The site on this putative pilin chaperone from Klebsiella posed an awkward chemical problem. Much of it consisted of β-strands rich in serine and alanine, which offer a nanobody little hydrophobic surface to bury and many polar groups that need new partners once water is displaced.

Target sequence: MAAEKIAAEKALSWALAPTGNGLRVSNASARYITIDSITLNGQKHAAGMVAPFSSLEIAPKGVALRTLPAKFSFTTINDYGAVVNHNYPQ

Starting nanobody: EVQLQESGGGLVQAGGSLRLSCAASGSTFIGIPMGWYRQAPGKQREVVAVILPNGVSGYVDSVKGRFTISRDNAKNTVYLQMNSLKPEDTAVYYCNVLQPPYDSSDEWGKGTLVTVSS

In silico complex, binder last:
Amino acid sequence: MAAEKIAAEKALSWALAPTGNGLRVSNASARYITIDSITLNGQKHAAGMVAPFSSLEIAPKGVALRTLPAKFSFTTINDYGAVVNHNYPQ
Amino acid sequence: EVQLQESGGGLVQAGGSLRLSCAASGSTFIGIPMGWYRQAPGKQREVVAVILPNGVSGYVDSVKGRFTISRDNAKNTVYLQMNSLKPEDTAVYYCNVLQPPYDSSDEWGKGTLVTVSS
Repeated sequence: MAAEKIAAEKALSWALAPTGNGLRVSNASARYITIDSITLNGQKHAAGMVAPFSSLEIAPKGVALRTLPAKFSFTTINDYGAVVNHNYPQ
Repeated sequence: EVQLQESGGGLVQAGGSLRLSCAASGSTFIGIPMGWYRQAPGKQREVVAVILPNGVSGYVDSVKGRFTISRDNAKNTVYLQMNSLKPEDTAVYYCNVLQPPYDSSDEWGKGTLVTVSS
């Protein structure tokens, strides 16, 4: 089989964090996915590196989330160090 | 509150197959990424396979091509088909929502023991 060259947005799944204080992003790929930022209502928030087959909780400052936002954008850093823009939902 | 019950483990000879089941109650797993994990004696629990709500799945290299994760949303159940089993696959197997590494904040089931003999 070809290696898992799944585009970052296809390998990621977003949900409300169980704590209610942010988002949880899950990575179904065998690769680290670095999320540079997430943009909610025009405001950028720092995110982080999501380990293979794992999740990461992102707690955006100044944003109270009661439900998963219907739309937002996020950026990843590819293997060449370039920032790549993505939209949720995919 | 989600309650998880793993089943389907047992003793099997190397080269054999087992199918594990993870039934959830209390609420639905639809829309939630799920994973199978295993813990061998004296080792840390490790991810084996994951499945996203849309059916996209991923596997660690050691099981790729031998194990298949699937989900049946109508039954609120996740499965792990394990083929070509090796003694190295011996472990207690657990299912859960997809976890951050080394995070103990979520509840775990009792697991199901898989023993693969040579």

Residues are numbered sequentially along each chain, without an antibody numbering scheme. All structures and changes in binding were computed predictions, and none was checked by experiment. Each variant was built on, and compared with, the best design so far, called the incumbent.

## Variant 1: P100G

P100G, in CDR3, was expected to enhance affinity greatly, and this variant became the incumbent. Like the proline, Gly100 only grazed the target, but its neighbours changed. Binder Gln99 gained a backbone hydrogen bond to target Ser54, and binder Asp103 a salt bridge with target Arg24, while binder Pro101 stopped resting on Ser54. Removing the proline ring probably let the loop settle better along the target strand.

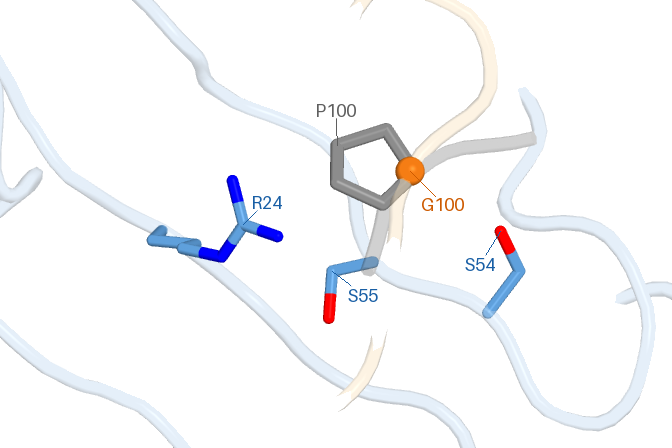
P100G is shown with the old side chain in gray, the new residue in orange, and target Arg24, Ser54 and Ser55 in blue. Dashes in these pictures mark polar contacts in a single prediction; the text goes by what most predictions agree on, which may be fewer bonds.

## Variant 2: Y59L+L98N

A large loss of affinity was predicted for Y59L+L98N, and no reliable complex emerged. Binder Tyr59 had only brushed target Phe53, whereas binder Leu98 had lain against Phe53 and Ser54 and made a backbone hydrogen bond to target Arg24. A polar amide would plausibly suit that aromatic neighbour poorly, though neither mutation was tested alone.

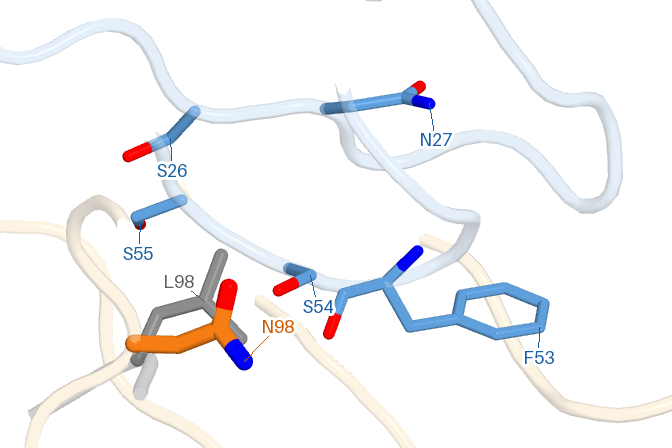
L98N is overlaid on the incumbent's pose, near target Ser26, Phe53 and Ser54.

## Variant 3: S57Y

S57Y, in CDR2, was expected to reduce affinity sharply. The serine had made marginal contact with target Ala28, and with tyrosine the binder could not be placed confidently. The ring may have been too large for this spot.

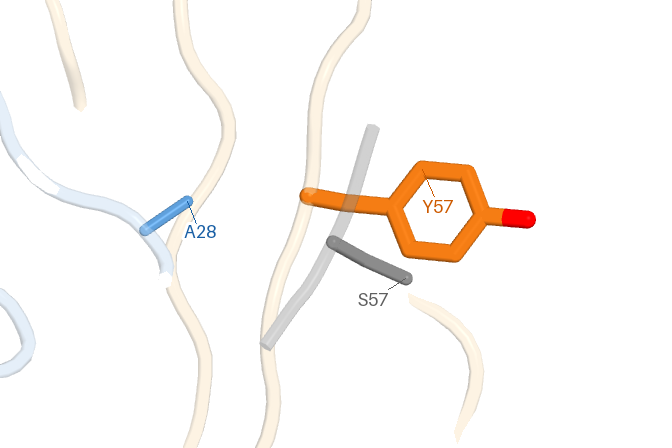
S57Y is shown beside target Ala28.

## Variant 4: G58L+Y59D

Predicted affinity fell steeply with G58L+Y59D. In CDR2, Gly58 had skimmed target Ala28 and Phe53, and Tyr59 had skimmed Phe53. The variant had no dependable binding mode, so added bulk, the new charge or both could have been responsible.

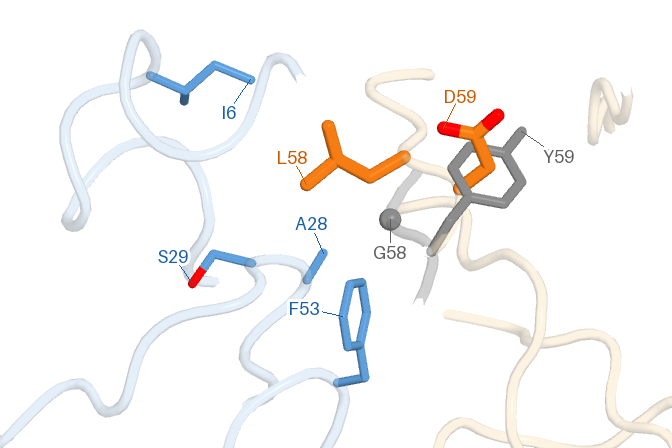
G58L+Y59D appears with target Ile6, Ala28, Ser29 and Phe53.

## Variant 5: G58M

G58M was expected to reduce affinity greatly. This single change near target Ala28 and Phe53 was enough to leave the binder's placement uncertain. Since methionine is flexible, the position probably either lacked room for a long side chain or needed glycine's backbone freedom.

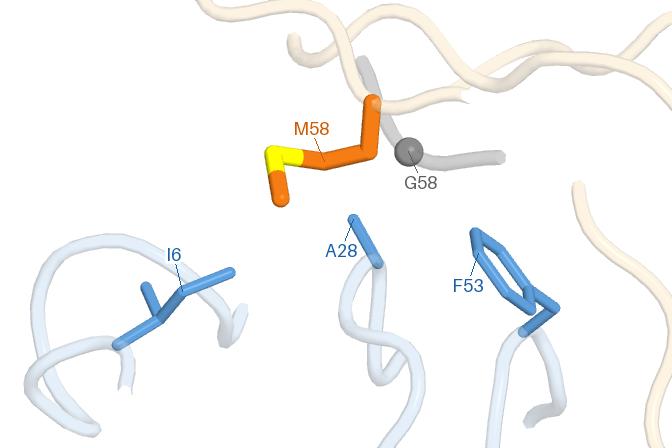
G58M is drawn with target Ile6, Ala28 and Phe53.

## Variant 6: P33A+Y59L

P33A+Y59L was expected to enhance affinity, and both mutations were carried forward. In CDR1, Pro33 had pressed on target Ser26, while Ala33 only grazed Ser13 and Ser26. Binder Leu59, like the tyrosine, hardly reached target Phe53.

The new packing lay elsewhere in CDR2, with Leu52 against target Ala11 and Leu12, and Pro53 against target Ser13, suggesting that the loop had reseated. Credit could not be divided between the mutations, but tolerance of Leu59 here pointed to L98N as the likelier problem in variant 2.

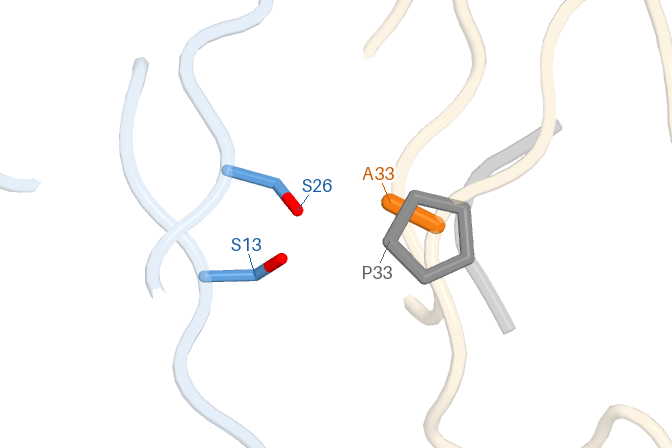
P33A is shown with target Ser13 and Ser26.

## Variant 7: S57A

S57A left predicted affinity about the same and was not kept. Alanine touched target Ala28 as lightly as serine had. The hydroxyl therefore seemed dispensable, consistent with size having been tyrosine's difficulty.

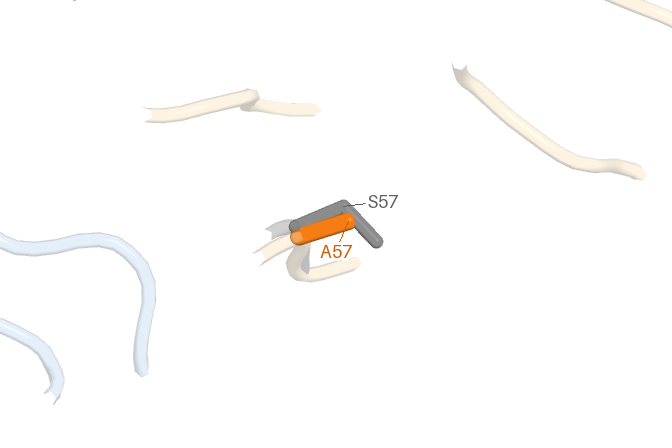
S57A is shown with no target residue near enough to draw.

## Variant 8: G58Y

A marked reduction in affinity was expected from G58Y. Tyrosine made a firmer contact with target Ala28 than glycine had, but binder Leu52 lost its packing against target Ala11, Leu12 and Ser13. The ring apparently gained its own contact by displacing a more useful one.

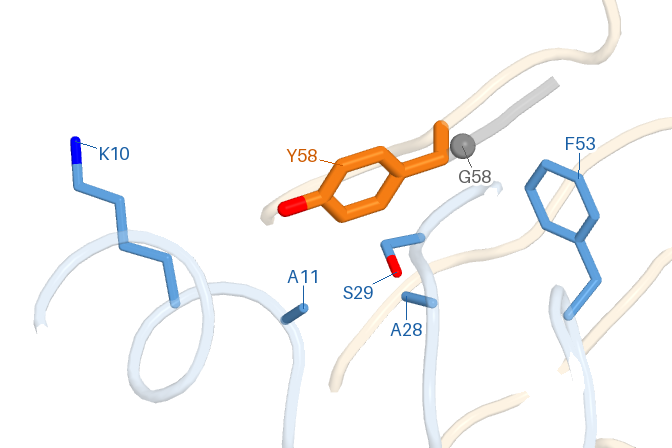
G58Y appears among target Lys10, Ala11, Ala28, Ser29 and Phe53.

## Variant 9: S57A+Y102G

S57A+Y102G was expected to make little difference to affinity, so the incumbent stayed. Binder position 57 still only brushed target Ala28, and CDR3 position 102 had no persistent target contact as either tyrosine or glycine. That ring seemed to contribute little.

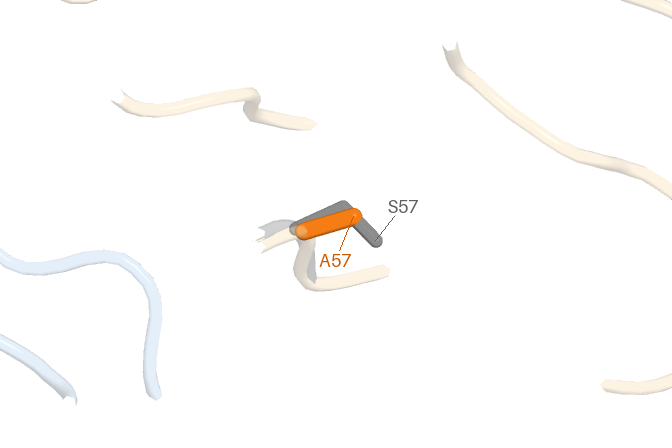
The S57A mutation of this pair is shown without any target residue in drawing range.

## Variant 10: P53A+G100S

P53A+G100S was expected to reduce affinity. Binder Ala53 scarcely reached target Ser13, on which the proline had rested. Binder Ser100 hydrogen-bonded to the backbone of target Ser55, a residue Gly100 had also bonded to. Binder Leu52 exchanged target Ala11 for Ser26, and the links from binder Gln99 to target Ser54 and from binder Asp103 to target Arg24 disappeared. These losses may have explained the decline, but this pair alone could not assign blame.

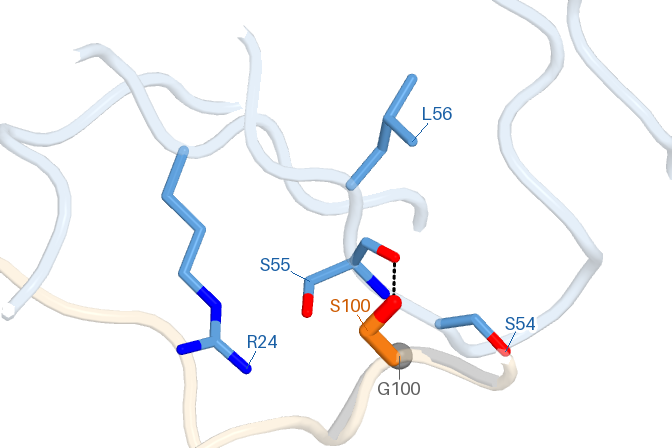
G100S is drawn with target Arg24, Ser54, Ser55 and Leu56.

## Variant 11: L52F

With L52F, modelled affinity dropped greatly. Binder Leu52 had nestled among target Ala11, Leu12, Ser13 and Ala28, and phenylalanine gave no trustworthy complex. Both residues are hydrophobic, so size and shape probably made the difference.

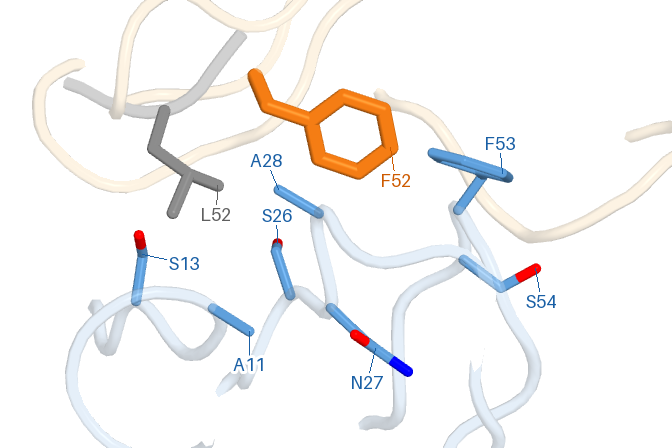
L52F is shown with target residues including Ala11, Ser13, Ala28 and Phe53.

## Variant 12: V50L+L52I

V50L+L52I was expected to reduce affinity severely, and its binding orientation was unresolved. In CDR2, Val50 had sat against target Ala28 and Phe53, sharing Ala28 with Leu52. Lengthening one side chain and moving the other's branch point may have spoiled a close fit, although their effects could not be separated.

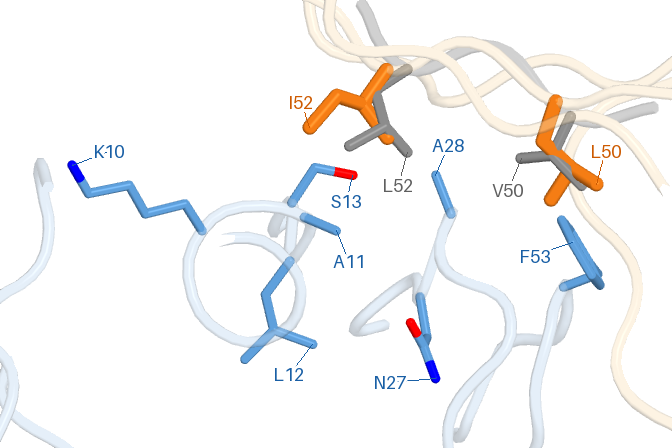
V50L+L52I appears with target residues including Ala11, Leu12, Ser13, Ala28 and Phe53.

## Variant 13: G100S

No appreciable change in affinity was expected from G100S alone, and glycine was retained. Serine again bonded to the backbone of target Ser55, and binder Tyr102 gained packing on target Leu56. Binder Leu52, Pro53 and Gln99 lost their respective contacts with target Ala11, Ser13 and Ser54, but the salt bridge survived.

This comparison implicated P53A in the decline of variant 10, at least alongside Ser100. It also suggested that variant 1 owed more to removing proline than to installing glycine.

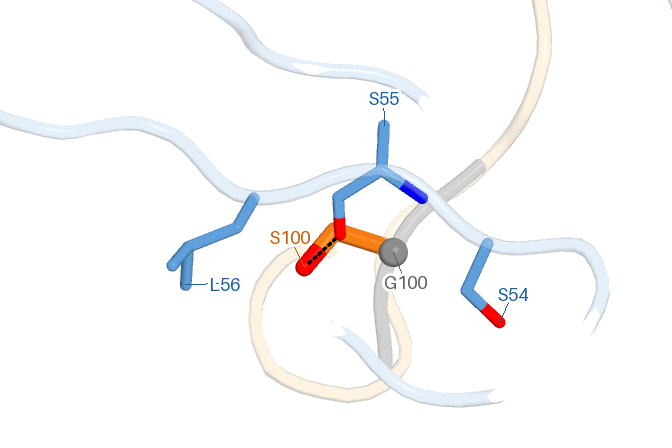
G100S is shown beside target Ser54, Ser55 and Leu56.

## Variant 14: L52T+G55D

Lower affinity was predicted for L52T+G55D. Binder Thr52 kept target Ser13 but gave up leucine's packing with Ala11, Leu12 and Ala28. Binder position 55 had no lasting contact before or after, and binder Ile32 picked up target Ala15. Lost hydrophobic coverage was the likeliest cause, though the added charge could not be excluded.

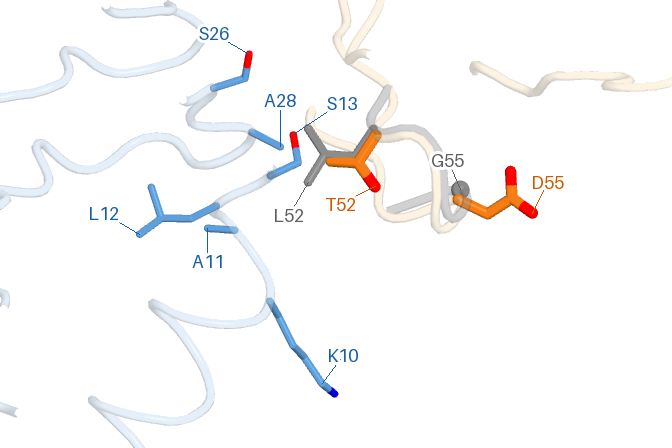
L52T+G55D is drawn with target residues including Ala11, Leu12, Ser13 and Ala28.

## Variant 15: V50M+D103T

V50M+D103T was expected to reduce affinity greatly and yielded no convincing pose. Methionine may have crowded target Ala28 and Phe53, where valine had fitted. Threonine could not reproduce the salt bridge from binder Asp103 to target Arg24, although it removed a like charge near target Glu57. Either mutation could have caused the loss.

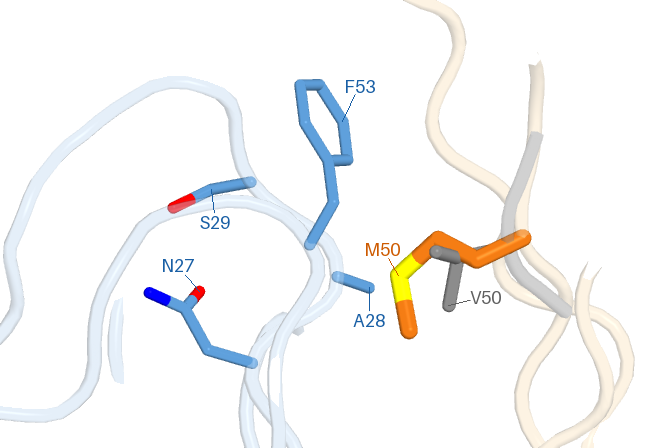
V50M appears with target Asn27, Ala28, Ser29 and Phe53.

## Variant 16: I32Y+Y102G

I32Y+Y102G was expected to enhance affinity, and the variant replaced the incumbent. In CDR1, Ile32 had made no stable contact, whereas Tyr32 lay against target Ala15 and Pro18 and hydrogen-bonded to the backbone of target Leu16. Tyrosine suits such a patch, with a ring for small nonpolar residues and a hydroxyl for exposed backbone.

Binder position 102 remained unengaged, and framework Lys64 gained a salt bridge with target Glu4. Because Y102G had seemed neutral in variant 9, I32Y was the probable source of the gain, though it was never tested alone.

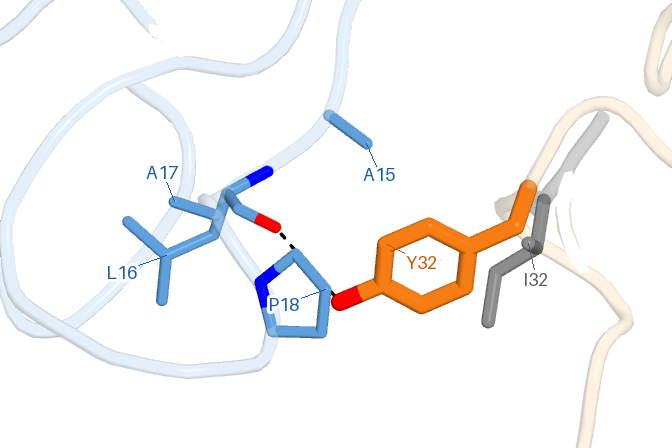
I32Y is shown with target Ala15, Leu16, Ala17 and Pro18.

## Variant 17: G55K

Expected affinity was essentially unchanged by G55K, which was not adopted. Glycine and lysine alike only grazed target Met1, suggesting that this CDR2 position offered the charge no useful partner.

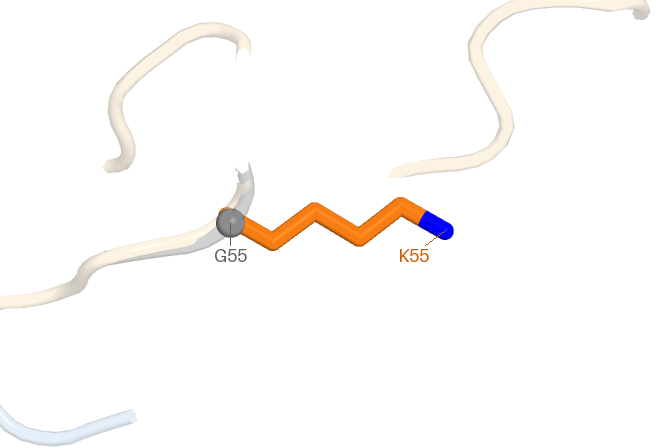
G55K is shown with no target residue close enough to include.

## What the target favored

The best design carried I32Y+P33A+Y59L+P100G+Y102G. Its interface was modelled with confidence, and its predicted affinity was far higher than that of the starting nanobody.

Final sequence: EVQLQESGGGLVQAGGSLRLSCAASGSTFIGYAMGWYRQAPGKQREVVAVILPNGVSGLVDSVKGRFTISRDNAKNTVYLQMNSLKPEDTAVYYCNVLQGPGDSSDEWGKGTLVTVSS

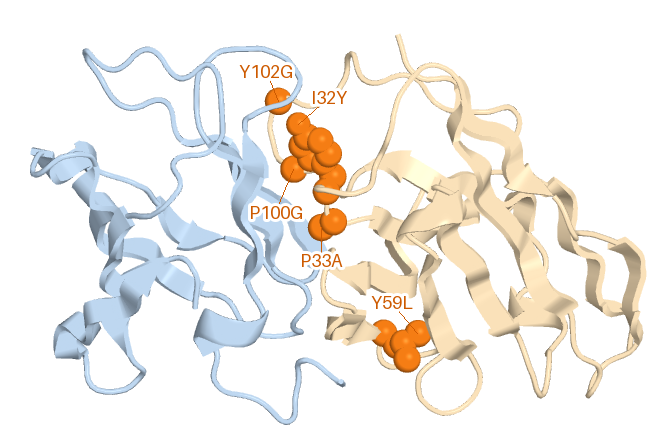
The final complex shows the target in pale blue and the binder in pale orange, with side chains changed from the start as orange spheres.

The predictions favored a closely fitted aliphatic core: binder Val47, Val50, Val60 and Leu98 around target Phe53, and binder Leu52 across target Ala11, Leu12, Ser13 and Ala28, with binder Pro53 alongside. In CDR3, they favored backbone hydrogen bonds from residues 98 to 100 to target Ser55, glycine or serine at 100, and Asp103 facing target Arg24. Around this core, they favored binder Tyr32 at target Ala15 to Pro18, and binder Ala33 with Leu59 as a pair.

The binder tolerated lysine at 55, alanine at 57 and glycine at 102. The predictions argued against proline at 100, large side chains at 57 or 58, and an aromatic ring at 52. Less directly, through paired mutations, they also discouraged other replacements of Leu52, longer side chains at 50, a polar residue at 98, and the loss of Pro53 or Asp103.